Q: The target is a STAS/SEC14 domain-containing protein from Flavobacteriaceae, possibly a single domain of it.

Target sequence: MEKVYSLNFGNLIFYENYVVSIVNEGVEFKKEENDVLLQIARKHFGNIPYGFISYRMYSYSVDPMVYKESSQEENIKAIAIVSSKEVNNLSFEIEKLFFSKELQHFEQLDEAVNWIKNILDSYRPKKAI

Starting minibinder: NKRKDIVLKRIAKYKKDAAKGVPREVALKLAYQLKELIEKQGIKPKYKDIDAHLNAAEELLDEKEALQFLKAFLNLVEYHVKNA

Co-folded model of the target and the binder:
Amino acid sequence: MEKVYSLNFGNLIFYENYVVSIVNEGVEFKKEENDVLLQIARKHFGNIPYGFISYRMYSYSVDPMVYKESSQEENIKAIAIVSSKEVNNLSFEIEKLFFSKELQHFEQLDEAVNWIKNILDSYRPKKAI
Amino acid sequence: NKRKDIVLKRIAKYKKDAAKGVPREVALKLAYQLKELIEKQGIKPKYKDIDAHLNAAEELLDEKEALQFLKAFLNLVEYHVKNA
Repeated sequence: MEKVYSLNFGNLIFYENYVVSIVNEGVEFKKEENDVLLQIARKHFGNIPYGFISYRMYSYSVDPMVYKESSQEENIKAIAIVSSKEVNNLSFEIEKLFFSKELQHFEQLDEAVNWIKNILDSYRPKKAI
Repeated sequence: NKRKDIVLKRIAKYKKDAAKGVPREVALKLAYQLKELIEKQGIKPKYKDIDAHLNAAEELLDEKEALQFLKAFLNLVEYHVKNA
């Protein structure tokens, strides 16, 4: 079910309709890193709507211009940030200004997964007619 | 630390200005002036994203968003200055 990609800037864990990103300590997450992530996600999900979870276990920086690029990604329906550190909560208040789609902050991963799944349910075809 | 106190007092002043509301150009100006003050005081906060945040705000944020940016920016700068 899940597939893991180990990259030089972190790990991506792919599930049926969402991906969890764990970026390494001290990384500067910019366009180059985001392009790699999006390329892998496009190959994995194809045309399936999916969610993205940034699980912030370590301290790293994010160039907010990546949110402009990610906002243009048709199949990303929601982004969740998971962190309990005060500095990350403060940074979230800036970051959310640059993302035009569903963006939310959570302290625990299972909360983010549930939120993502609820949003994605509105984009799934119903099984029965 | 007197250097930090100078910056923290300026942050408190700008928080009052932001609470009253300021035009976009003023909000951005205050944010850049705060960065300049930090540099002048020789404080080296661990706010690595500061330039990226300022550049993106200037390029992408409208009138309402620029004020929201200033408020969030002041809180984040305050955190990093206190922990510098």

A: All structures and effects on binding here are computed by a predictive model, and none is measured.

Q: The first variant makes A52Q and L76A in the binder's third and fourth helices. A52 grazes the target's D63 and P64, while L76 rests against its L90, S91 and I94. Can the pair be regarded as beneficial?

A: No, it is predicted to be highly detrimental, so the starting design remains the reference. Q52 only brushes target residues S61 to P64, and A76 hardly reaches L90 and I94. Losing leucine's hydrophobic bulk is a plausible cause, though the edits are not separated.

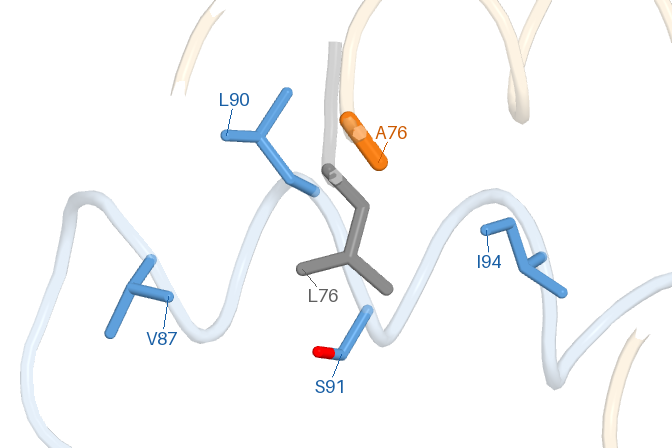
L76A beside target V87, L90, S91 and I94, with the old side chain gray, the new one orange and target residues blue. Throughout, dashed lines are the polar contacts of just the one model drawn; only those that persist from model to model count as bonds in the text.

Q: The binder's L61, in a loop, lies against the target's L97 and F98. How should L61E rank against the reference?

A: Above it in predicted binding, and it becomes the new reference. E61 has no lasting target contact. The binder's L60 leaves target M65 and K68 for L97, its A56 gains M65, and its L76 loses I94. A glutamate that prefers water may let the loop settle differently.

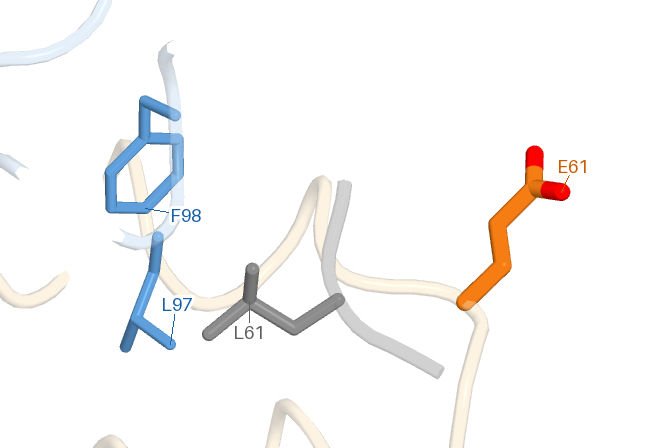
L61E beside target L97 and F98.

Q: The binder's E59 touches target M65, and its A72 sits against E93 and I94. Would E59L with A72I strengthen the grip?

A: No, the modelled grip weakens greatly. Both new residues keep the same partners, but the binder's L60 loses target L97. Branched isoleucine may hold the helices apart where alanine lets them meet, though either edit could be responsible.

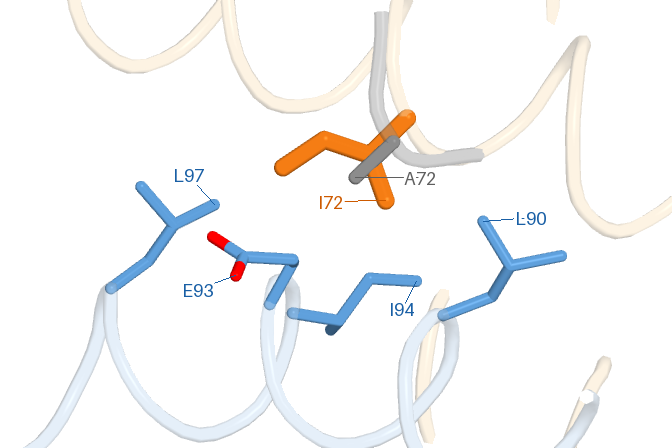
A72I beside target L90, E93, I94 and L97.

Q: H80, in the binder's fourth helix, just skims target V87. Should H80L be considered a gain-of-binding variant?

A: No, it is predicted to lose binding. L80 still only skims V87, and the binder's F73 and L76 gain contact with target I94, so the contacts do not explain the loss.

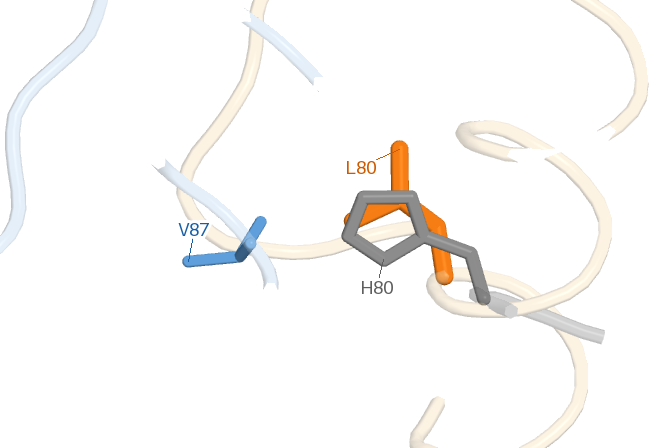
H80L beside target V87.

Q: L70, in the same helix, has no regular contact with the target. Would L70F bind weaker or stronger?

A: Probably neither; the predictions are roughly equal and the reference stays. F70 is also away from the target, which may be why the ring is tolerated. The binder's L60 loses target L97 and its A72 loses I94, without evident cost.

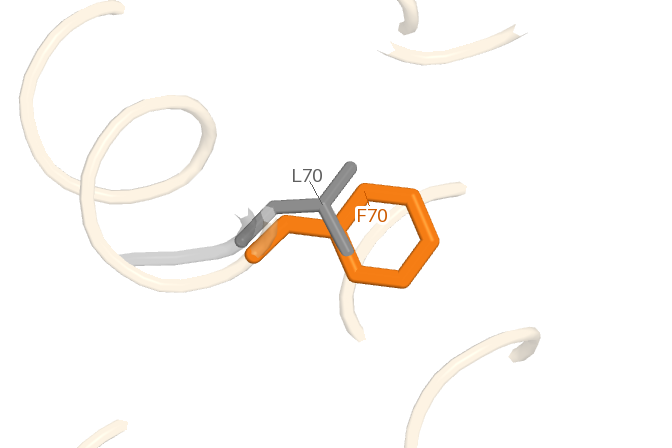
L70F, with no target residue near enough to draw.

Q: K13, in the binder's first helix, is clear of the target, while E59 touches target M65. Is K13E with E59Y beneficial?

A: Yes, the model finds it beneficial, and both edits enter the reference. E13 stays clear of the target, and Y59 lies against M65. An aromatic ring can suit methionine, but the partners are unchanged and neither edit can be credited alone.

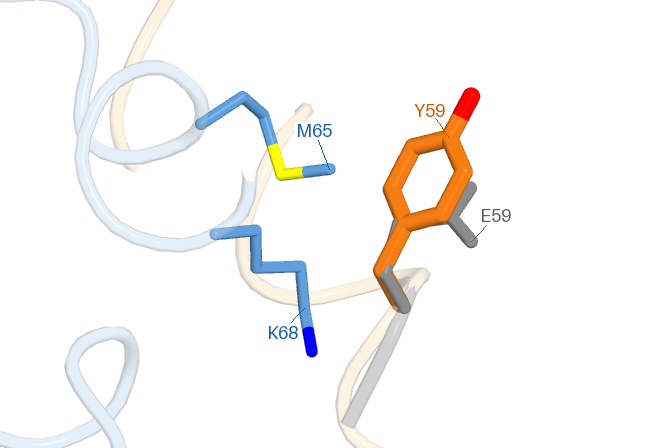
E59Y beside target M65 and K68.

Q: The binder's Q68 leans on target L97, and H80 skims V87. Where does Q68K with H80L rank?

A: Below the reference in predicted binding. K68 and L80 keep those partners. The binder's Y47, K48 and F73 gain target S59, V87 and I94 respectively, while its D49 loses S61 and a hydrogen bond to the V62 backbone, and L76 loses S91. H80L is the likelier culprit, since it is unfavorable alone.

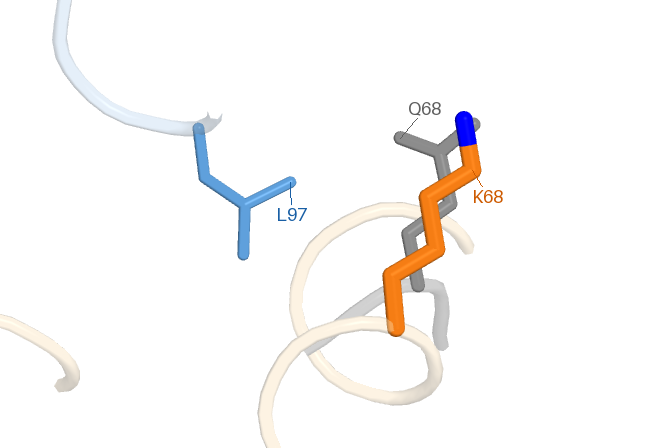
Q68K beside target L97.

Q: The binder's F69 presses on target I94, and L76 on L90 and S91. Would F69Y with L76M tighten the hold?

A: No, the predicted hold is far weaker, and the model cannot place the binder reliably. An added hydroxyl or a longer, more flexible chain might upset this hydrophobic face, but the pair does not show which.

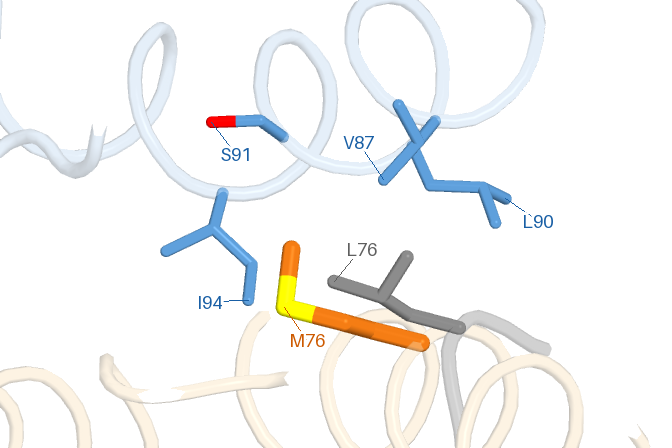
L76M beside target V87, L90, S91 and I94.

Q: Does F69Q alone, replacing that ring against target I94, gain binding?

A: No, it loses a great deal of predicted binding. The binder adopts a different pose, in which Q69 merely grazes target S6. A polar amide probably cannot replace the ring's hydrophobic contact.

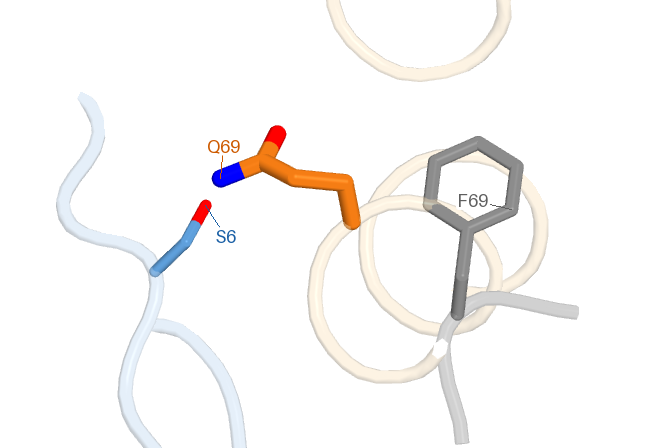
F69Q near target S6, with the old binder laid onto the new pose.

Q: The binder's F69 meets target I94, and A72 meets E93. Would F69I with A72S bind weaker or stronger?

A: Much weaker, the model suggests, with no dependable pose. Isoleucine is hydrophobic but lacks the ring's shape and reach, and serine adds polarity at a close contact. Either could matter.

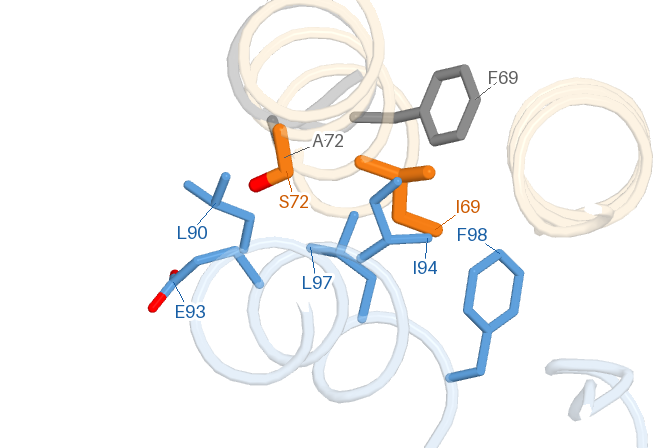
A72S and F69I beside target L90, E93, I94, L97 and F98, with the variant laid onto the earlier pose.

Q: K48, in a binder loop, makes no consistent target contact, and Q68 leans on target L97. Can K48F with Q68K be regarded as beneficial?

A: Yes, it is predicted to help, and both edits are carried forward. K68 keeps L97, and F48 only brushes target S61. Next door, the binder's Y47 gains a hydrogen bond to target E25 and contacts with G26 and S59, while its D49 loses its close contact with S61 and its bond to V62. The benefit may come from repositioning this loop.

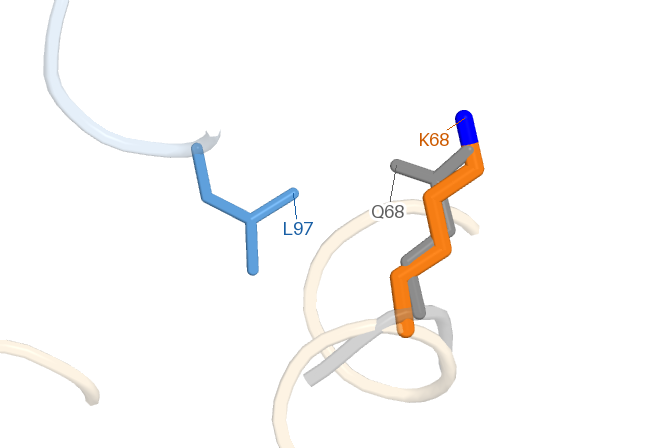
Q68K beside target L97.

Q: The binder's Y47 now hydrogen-bonds to target E25 and lies against G26, S59 and Y60, while D49 grazes K30 and S61. How does Y47W with D49I rank?

A: Far below the reference in the predictions. The pose shifts: W47 has no stable partner, I49 rests on target S61, and the binder's L76 loses S91. Tryptophan may be too large for the tyrosine's site, although D49I could also disturb the loop.

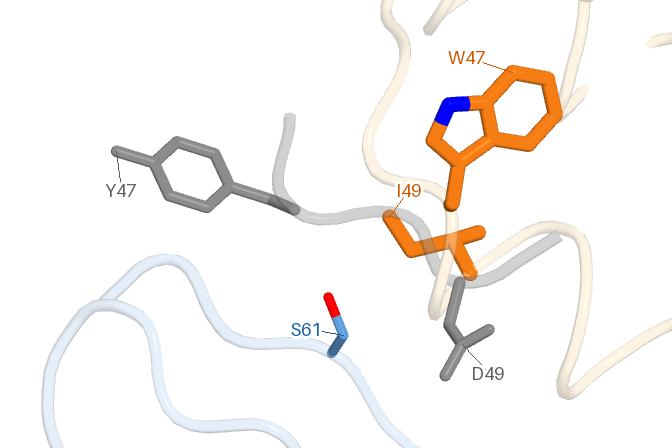
Y47W and D49I near target S61, with the old binder laid onto the new pose.

Q: A56, in the binder's third helix, nestles among target P64, M65 and F98. Would A56R strengthen the grip?

A: No, the computed grip is far weaker, and no convincing pose emerges. A snug hydrophobic site that suits a methyl group probably has no room for a long, charged side chain.

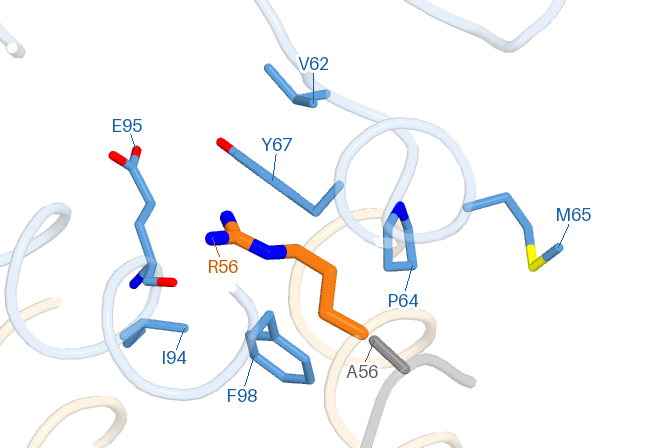
A56R beside target V62, P64, M65, Y67, I94, E95 and F98.

Q: With A56 in that site and the binder's A72 against target E93 and I94, is A56K with A72R a gain-of-binding variant?

A: No, the predicted loss is large, and the binder's placement is uncertain. Arginine could in principle pair with E93, but both edits put long, charged chains where the surfaces come close, so crowding is a likely reason.

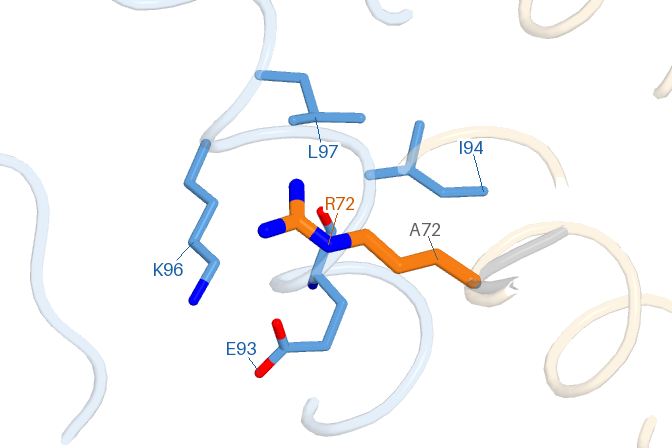
A72R beside target E93, I94, K96 and L97, with the variant laid onto the earlier pose.

Q: The binder's K2 is away from the target, and Y59 lies on target M65. Would K2S with Y59E bind weaker or stronger?

A: About equally in the model, so the reference stands. S2 stays away, while E59 keeps M65 and forms a salt bridge with the target's K68. That charge pair may offset the lost ring, or tyrosine may contribute little to the earlier gain with K13E.

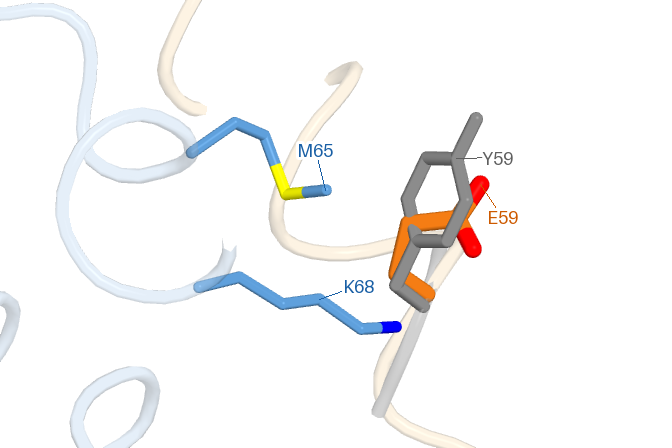
Y59E beside target M65 and K68.

Q: The binder's F48 only brushes target S61. Is F48Q beneficial?

A: No, it is predicted to be detrimental. Q48 holds no target contact. The binder's D49 regains S61, but its Y47 loses the hydrogen bond to target E25 and the contacts with G26 and S59. This suggests that phenylalanine helps indirectly, by positioning its neighbor.

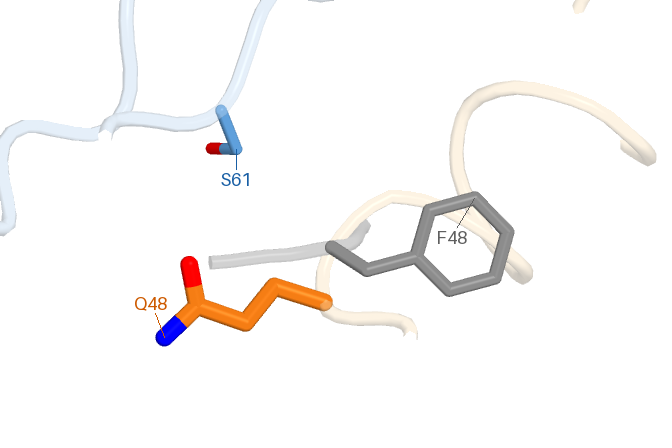
F48Q beside target S61.

Q: The binder's Y47 bonds to target E25 and covers G26, S59 and Y60. How should Y47F rank?

A: Level with the reference in predicted binding, so it is not adopted. F47 touches all four residues without the hydrogen bond, implying that the ring matters more than the hydroxyl.

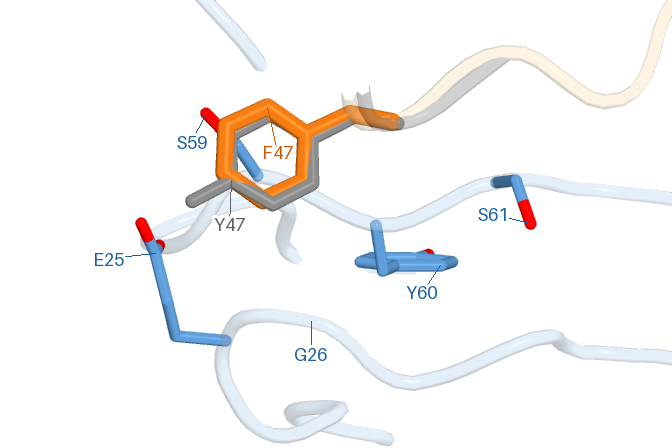
Y47F beside target E25, G26, S59, Y60 and S61.

Q: The binder's A56 sits among target P64, M65 and F98, and its L60 against L97 and F98. Would A56L with L60Y strengthen the grip?

A: No, the expected grip is far weaker, and the model finds no trustworthy pose. Both edits add bulk around F98. Together with arginine and lysine at 56, this hints that size is a problem there even without charge, though L60Y may contribute.

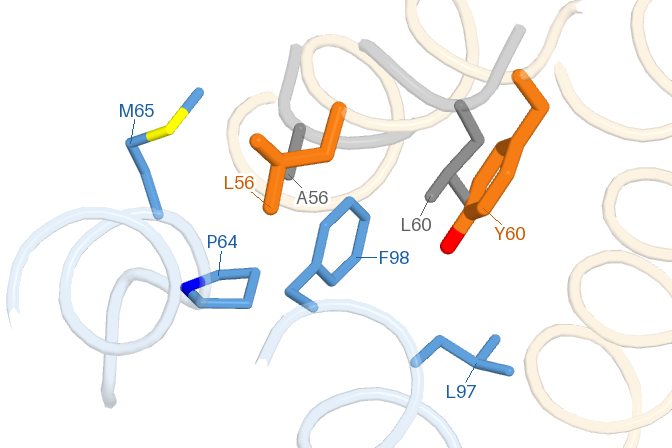
A56L and L60Y beside target P64, M65, L97 and F98.

Q: The binder's E65 grazes target L97, and F69 presses on I94. Does E65D with F69Y gain binding?

A: No, the predicted effect is neutral and the reference is kept. D65 still grazes L97, while Y69 touches target I94, L97 and F98. Tyrosine appears acceptable here, which points toward L76M in the earlier F69Y pair, although the surrounding sequence differs.

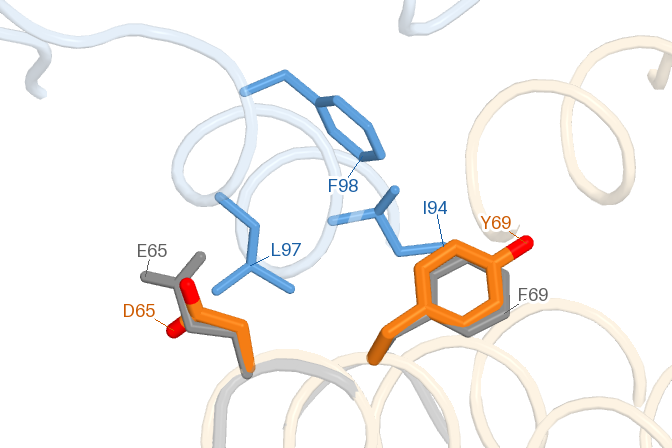
F69Y and E65D beside target I94, L97 and F98.

Q: Which design is best overall?

A: The one carrying K13E, K48F, E59Y, L61E and Q68K. It is predicted to bind far better than the start, with a confidently modelled interface.

Final sequence: NKRKDIVLKRIAEYKKDAAKGVPREVALKLAYQLKELIEKQGIKPKYFDIDAHLNAAEYLEDEKEALKFLKAFLNLVEYHVKNA

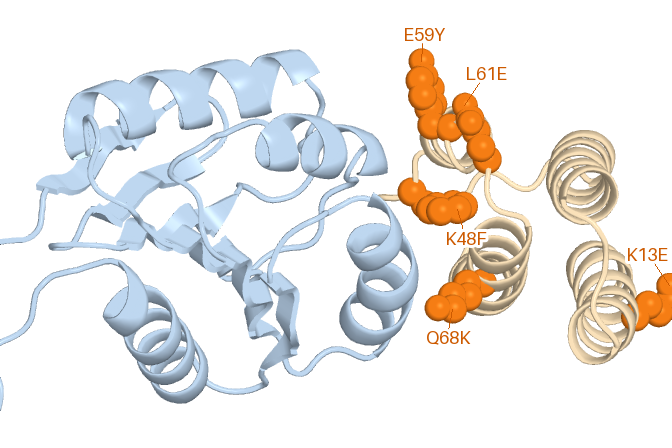
The whole final complex, with the target pale blue, the binder pale orange and side chains that differ from the start as orange spheres.

Q: What does this target want from a binder?

A: The predictions favor close hydrophobic cover of the target's P64, M65, L90, I94, L97 and F98. On the binder, that means an aromatic ring at 69, alanine at 56 and probably at 72, and leucine at 60 and 76, though changes at 60, 72 and 76 appear only in pairs. H53 and Y79 also carry the modelled interface, against target P64 and I94 and against E86, V87 and L90 respectively, but neither is varied.

In the binder's loops, the predictions favor tyrosine or phenylalanine at 47 against target E25, G26, S59 and Y60, phenylalanine beside it at 48, and glutamate over leucine at 61. Position 59 appears to accept tyrosine or glutamate. They disfavor bulky or charged replacements for the two alanines, loss of the ring at 69, leucine at 80, and tryptophan at 47 combined with isoleucine at 49.